The target is 2-dehydro-3-deoxy-D-gluconate 5-dehydrogenase from Geodia barretti.

Target sequence: MSNSNGDMFDLTGRVALVTGGNGGLGLGMALGLANAGADIAIAARNADKNAAAVSAIEATGRRAFAIPTDVTSDSDIDDMASRAIAHFGHVDILINNAGATVRKAPEDTTAAEWDNVLDVNLRAAFLSCRAIHPHFKAQGGGKIISIGSMFSIFGGGGSGVPYSSSKGGIVQLAKSFAVAWAGDNIQSNAILPGWFMTELTQAIPESQPERYDLINKRIPMGRWGTPTSFRARRYSWPVARRTT

Starting nanobody, numbered sequentially: EVQLLESGGGLVQPGGSLRLSCAASGRTDSILLMGWFRQAPGKGREFVATIDWRGGSTYYGDSVKGRFTISRDNSKNTAYLQMNSLRAEDTAVYYCAAAEFFTKYVAIPLVYDYWGQGTQVTVSS

Predicted structure:
Amino acid sequence: MSNSNGDMFDLTGRVALVTGGNGGLGLGMALGLANAGADIAIAARNADKNAAAVSAIEATGRRAFAIPTDVTSDSDIDDMASRAIAHFGHVDILINNAGATVRKAPEDTTAAEWDNVLDVNLRAAFLSCRAIHPHFKAQGGGKIISIGSMFSIFGGGGSGVPYSSSKGGIVQLAKSFAVAWAGDNIQSNAILPGWFMTELTQAIPESQPERYDLINKRIPMGRWGTPTSFRARRYSWPVARRTT
Amino acid sequence: EVQLLESGGGLVQPGGSLRLSCAASGRTDSILLMGWFRQAPGKGREFVATIDWRGGSTYYGDSVKGRFTISRDNSKNTAYLQMNSLRAEDTAVYYCAAAEFFTKYVAIPLVYDYWGQGTQVTVSS
């Protein structure tokens, strides 16, 4: 570790498993984690996007492994966990990022469309956490980061009722696992995109490592504040001793 | 969801200028990055420019630095690409792209969630 670099977020030797990690926000997070030193497993359905995402992650100098995964399949979720562990020998961080939405008026949204959104966004996160738990417990800890939304707190507008419901559930899921698994040294947090993404996806590469926060050690678990405080400001994490 | 519509492409002589527009509609208040990629025949998508939608910071591909300028008008949910000193190698379909999150990995097409249909820019005498 270099003394001249100051404090950088360092994940050297860690492995992160990212659901939905082959594009969009998931790939941005995977790249940020890789640039901080982590090796990456991505779990997603599309083989071509998986291959391209692996290439992008490997360009950081880290190892990457893609696992074809449909998160609505219980066996795929179990296979995802076991295959990531088998490939790297361990997993330290689980990112629950896979997501879906249905952009219809609520009166036009079918029960099947509702079920699918909840299955992808909420049920899959629960099952993924359950699947990785024996491994985290056996190795003496682990981290779970579940990706919420601004609508986890404020109740989304028109076209996003199943999505907003599922993302409200994600926040409670993260809090509940934090309580249930504290004795196993497993941390569980929810992150709202747009409020944490600069700190998670920005490795400190070229010019300015400012506003880089230590996300995993001291970020308050489930401390989203009151709904009013989250509505009133965009949240940014200070780095040092984790002021909230 | 977000829809992106490019305009302003066309035929231009070498050394000339062209201004592209990308109008966003739909859930535009969720956009945090908006930018441009281009694709010449037989090639992959090349990063051109991106703007941090709220912060205003701009990012450029090496081949266009100093010649192209990206800007935004938040009131119209529109990004602009001013292209000056155009060269034959700038001939491509230009695609607008947007993401609902900020990332410094702006040059990687896979991190963008929304894409326009593209507008043709042709630089020839």

All structures and binding outcomes here are computer predictions, not measurements.

## Trial 1: R54→A

R54, in the nanobody's CDR2, has no stable contact with the target. Cutting it back to alanine increases predicted affinity, and this design becomes the parent. A54 makes no lasting contact either, though the pose shifts. Shedding a long, charged side chain may let the binder settle better, but no direct interaction explains the gain.

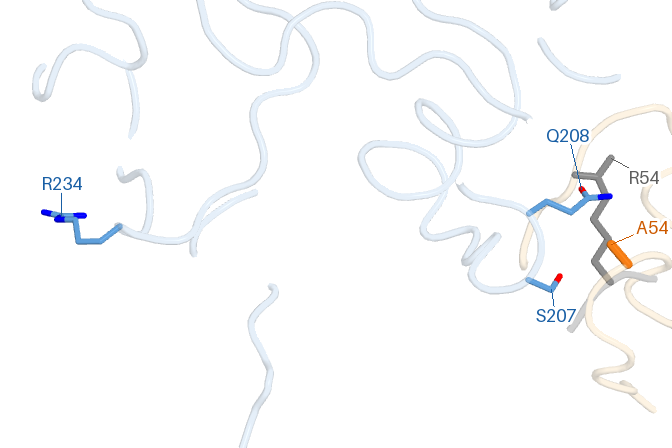
R54→A near target S207, Q208 and R234, with the old side chain gray, the new one orange and target residues blue. These views use one predicted model apiece and draw its polar contacts as dashes; the discussion ignores those that don't recur across predictions.

## Trial 2: Y105→H

In the parent, Y105 of CDR3 lies against target L31, G32 and T201. The histidine variant scores below the parent. H105 keeps L31 and hydrogen-bonds to target N35, and in the shifted pose binder K104 forms a salt bridge with target E206. These polar gains apparently do not repay the packing lost with a smaller ring.

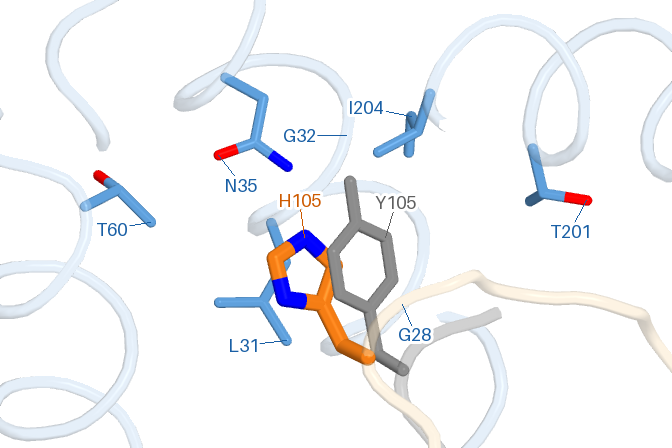
Y105→H with target L31, G32, N35 and T201.

## Trial 3: L32→F

The binder's L32 sits in CDR1 without a persistent target contact. Phenylalanine leaves predicted affinity about the same and is not kept. As the pose moves, F32 meets target R211 and binder I108 reaches target A56, but binder E1 loses its packing and salt bridge with target R103. The gains and losses may simply cancel.

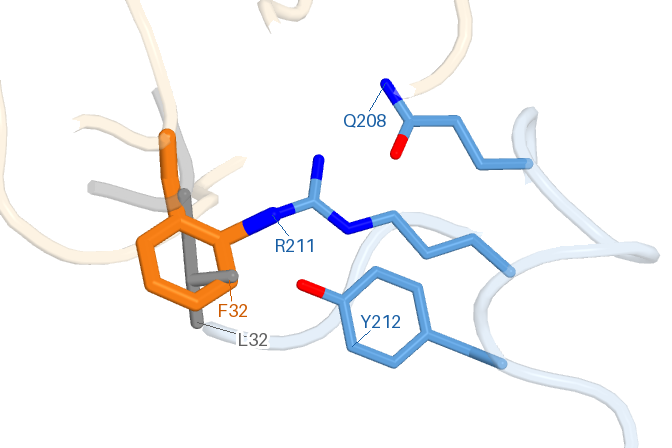
L32→F beside target Q208, R211 and Y212.

## Trial 4: A54→N

The alanine introduced in CDR2 has no regular partner on the target. With asparagine there, the design scores level with the parent, so alanine stays. The pose shifts, but N54 finds no partner either. This suggests the earlier gain came from removing arginine more than from anything special about alanine.

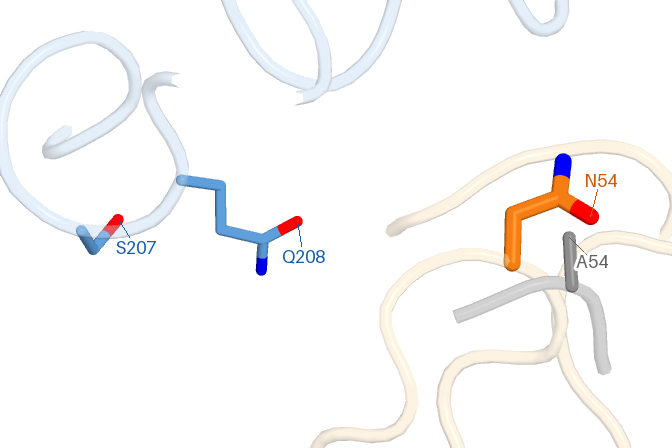
A54→N near target S207 and Q208.

## Trial 5: L110→I

L110 of CDR3 packs against target L27, K49 and A52, while its backbone hydrogen-bonds to that of target G24. Isoleucine is predicted to impair binding severely. The complex can no longer be modelled with confidence, so there are no new contacts to read. Branching at the β-carbon may crowd the backbone pairing or spoil the fit between the target's helices.

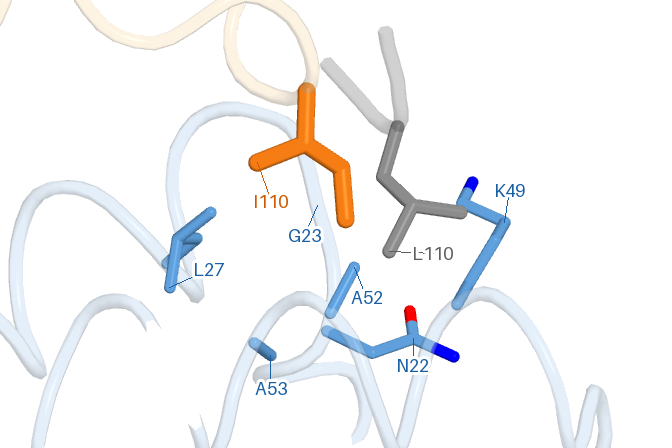
L110→I among target L27, K49, A52 and A53.

## Trial 6: D113→Y

D113, further along CDR3, only grazes target G24. Predicted affinity decreases sharply with tyrosine, and no reliable pose emerges. So faint a contact does not account for the loss. The aspartate may help shape CDR3, or there may be no room for a bulky ring.

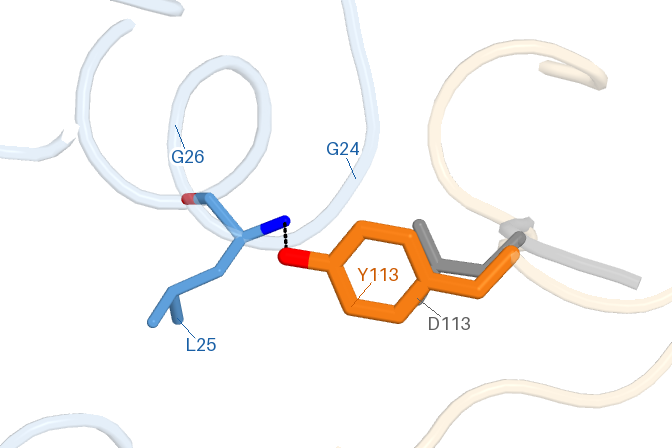
D113→Y next to target G24, L25 and G26.

## Trial 7: V111→I

V111 in CDR3 rests on target L27. Isoleucine is predicted to improve binding, and the new parent carries R54→A/V111→I. The pose adjusts, with I111 still on L27. Valine is already β-branched, so this mutation probably preserves the local backbone while an extra carbon fills out the hydrophobic contact.

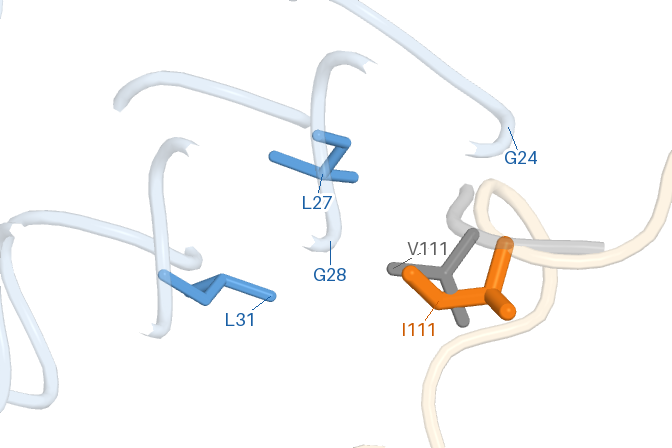
V111→I with target G24, L27, G28 and L31.

## Trial 8: F102→W

F102 of CDR3 leans on target Q208 and R211 in the current parent. Tryptophan makes no appreciable difference to predicted affinity and is not adopted. The binder repositions and W102 holds no consistent contact, which suggests that the phenylalanine's packing contributes little.

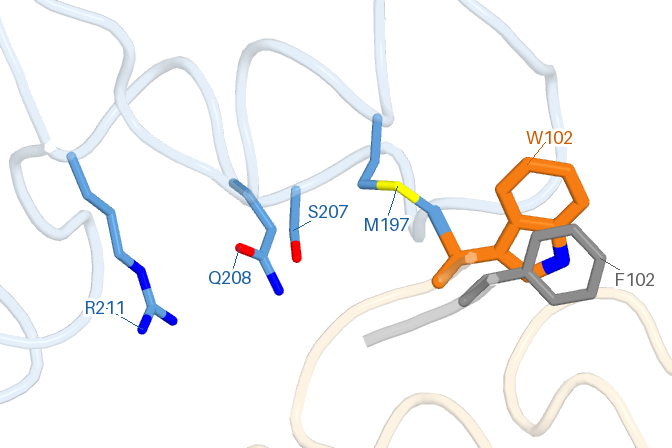
F102→W near target M197, Q208 and R211.

## Trial 9: Y105→W

The binder's Y105 now covers target L31, G32 and N35 and hydrogen-bonds to the L31 backbone. The tryptophan variant scores above the parent and replaces it, giving R54→A/Y105→W/V111→I. In a shifted pose, W105 covers the same residues without the hydrogen bond. Target G32 has no side chain, so a broad ring can lie close to the helix. Taken with the histidine result, ring area seems to matter more here than hydrogen bonding.

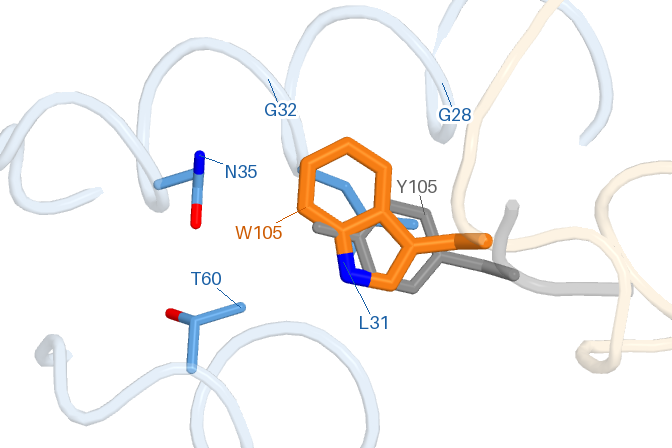
Y105→W against target L31, G32 and N35.

## Trial 10: L32→K

L32 in CDR1 still makes no sustained contact with the target. Predicted affinity decreases with lysine, so leucine remains. The pose changes, but K32 gains no partner and the contacts offer no explanation. Since phenylalanine was tolerated, the position may prefer a nonpolar side chain to a positive charge.

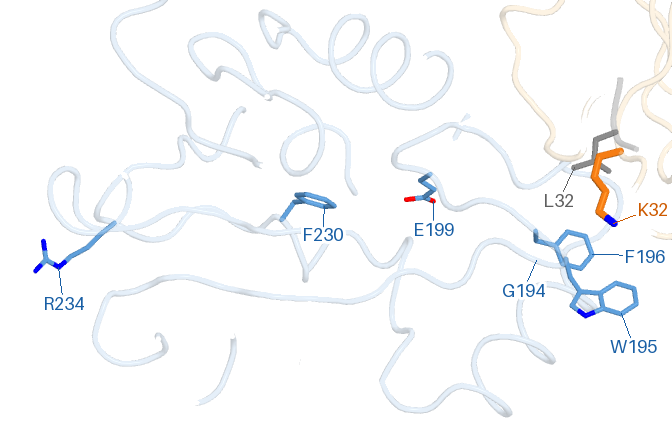
L32→K near target W195, F196, E199 and R234.

## Trial 11: F102→Y

In this parent, binder F102 has no steady hold on the target. Tyrosine scores about even with it, and the parent stands. Y102 packs against target R211 and makes a hydrogen bond involving backbone with target T201. These contacts may be too peripheral to matter.

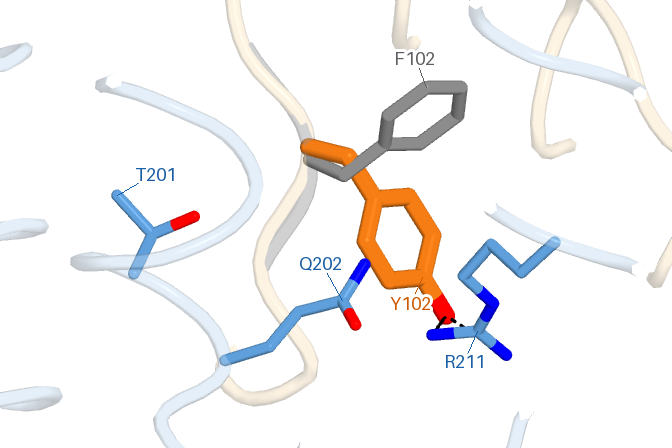
F102→Y with target T201, Q202 and R211, the old binder laid onto the new pose.

## Trial 12: F101→L

F101 of CDR3 sits against target G24, L25 and G28. The leucine variant scores far below the parent. L101 keeps L25 and picks up target T201 but leaves both glycines, and as the pose shifts, binder E1 loses its packing and salt bridge with target R103. A flat ring probably fits the exposed glycine backbone in a way that a branched side chain cannot.

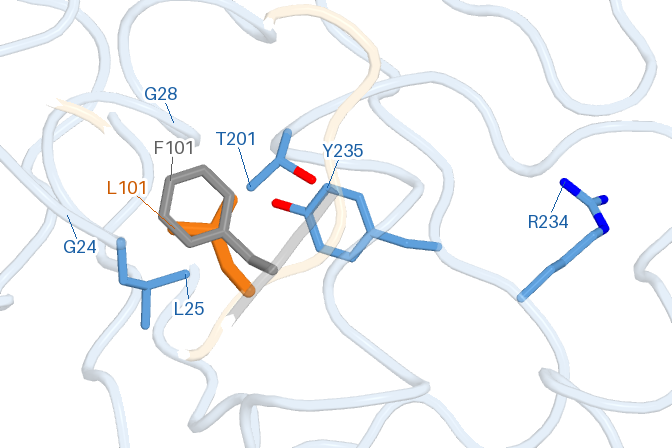
F101→L with target G24, L25, G28 and T201.

## Trial 13: T103→S

The binder's T103, in CDR3, does not engage the target in any lasting way. Serine is predicted to impair binding and is dropped. The pose shifts with S103 equally unengaged, so the contacts leave the cause open. Threonine's branch may help steady the loop between binder F101 and W105.

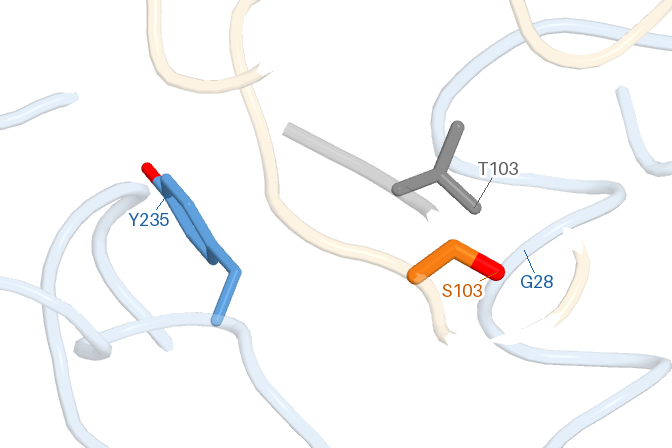
T103→S near target G28 and Y235.

## Trial 14: F102→L

Binder F102 again starts with no stable target partner. With leucine, predicted affinity is essentially unchanged, and phenylalanine stays. In an altered pose, L102 touches target T198 and Q202 and makes a backbone hydrogen bond with T201. As with tyrosine, added contacts here bring no predicted benefit.

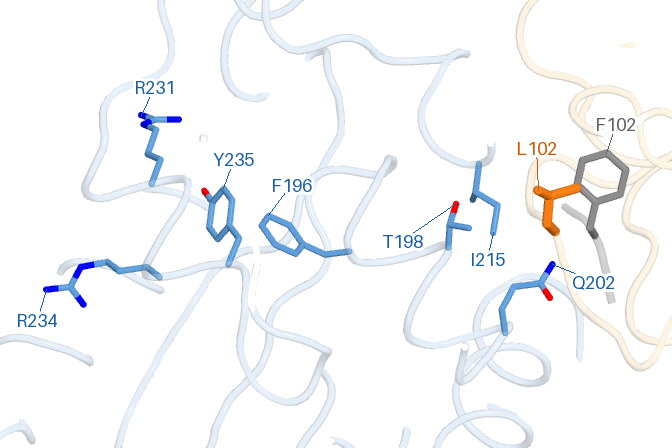
F102→L near target F196, T198 and Q202.

## What the predictions favor

The best design is R54→A/Y105→W/V111→I, which has a confidently modelled interface and scores far above the starting nanobody.

Final sequence: EVQLLESGGGLVQPGGSLRLSCAASGRTDSILLMGWFRQAPGKGREFVATIDWAGGSTYYGDSVKGRFTISRDNSKNTAYLQMNSLRAEDTAVYYCAAAEFFTKWVAIPLIYDYWGQGTQVTVSS

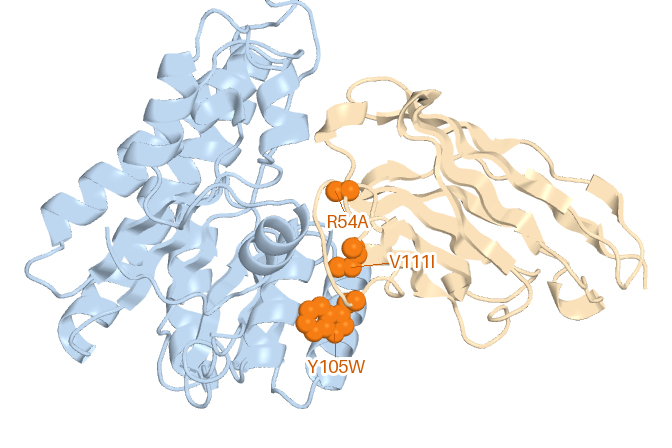
The final complex, with the target pale blue, the binder pale orange and side chains that differ from the start as orange spheres.

The predictions favor a hydrophobic CDR3 laid along the target's glycine-rich stretch from G24 to N35. Binder position 101 needs a flat aromatic ring over target G24, L25 and G28, and position 105 does best with tryptophan over L31, G32 and N35. Position 110 calls for leucine, packed against target L27, K49, A52 and A53, with its backbone bonded to G24. Isoleucine at 111 suits target L27, and binder I108 adds packing on L31. Outside CDR3, binder E1 forms a salt bridge with target R103, which also lies near the like-charged binder R27, though neither binder residue was mutated.

Binder position 102 accepts every large side chain tried, and 54 does better with alanine or asparagine than with arginine. The mutations to avoid most are F101→L, L110→I and D113→Y, followed by Y105→H, L32→K and T103→S. Close shape matching on the target's helices appears to count for more than extra polar contacts, and even residues with little or no target contact can matter to predicted binding.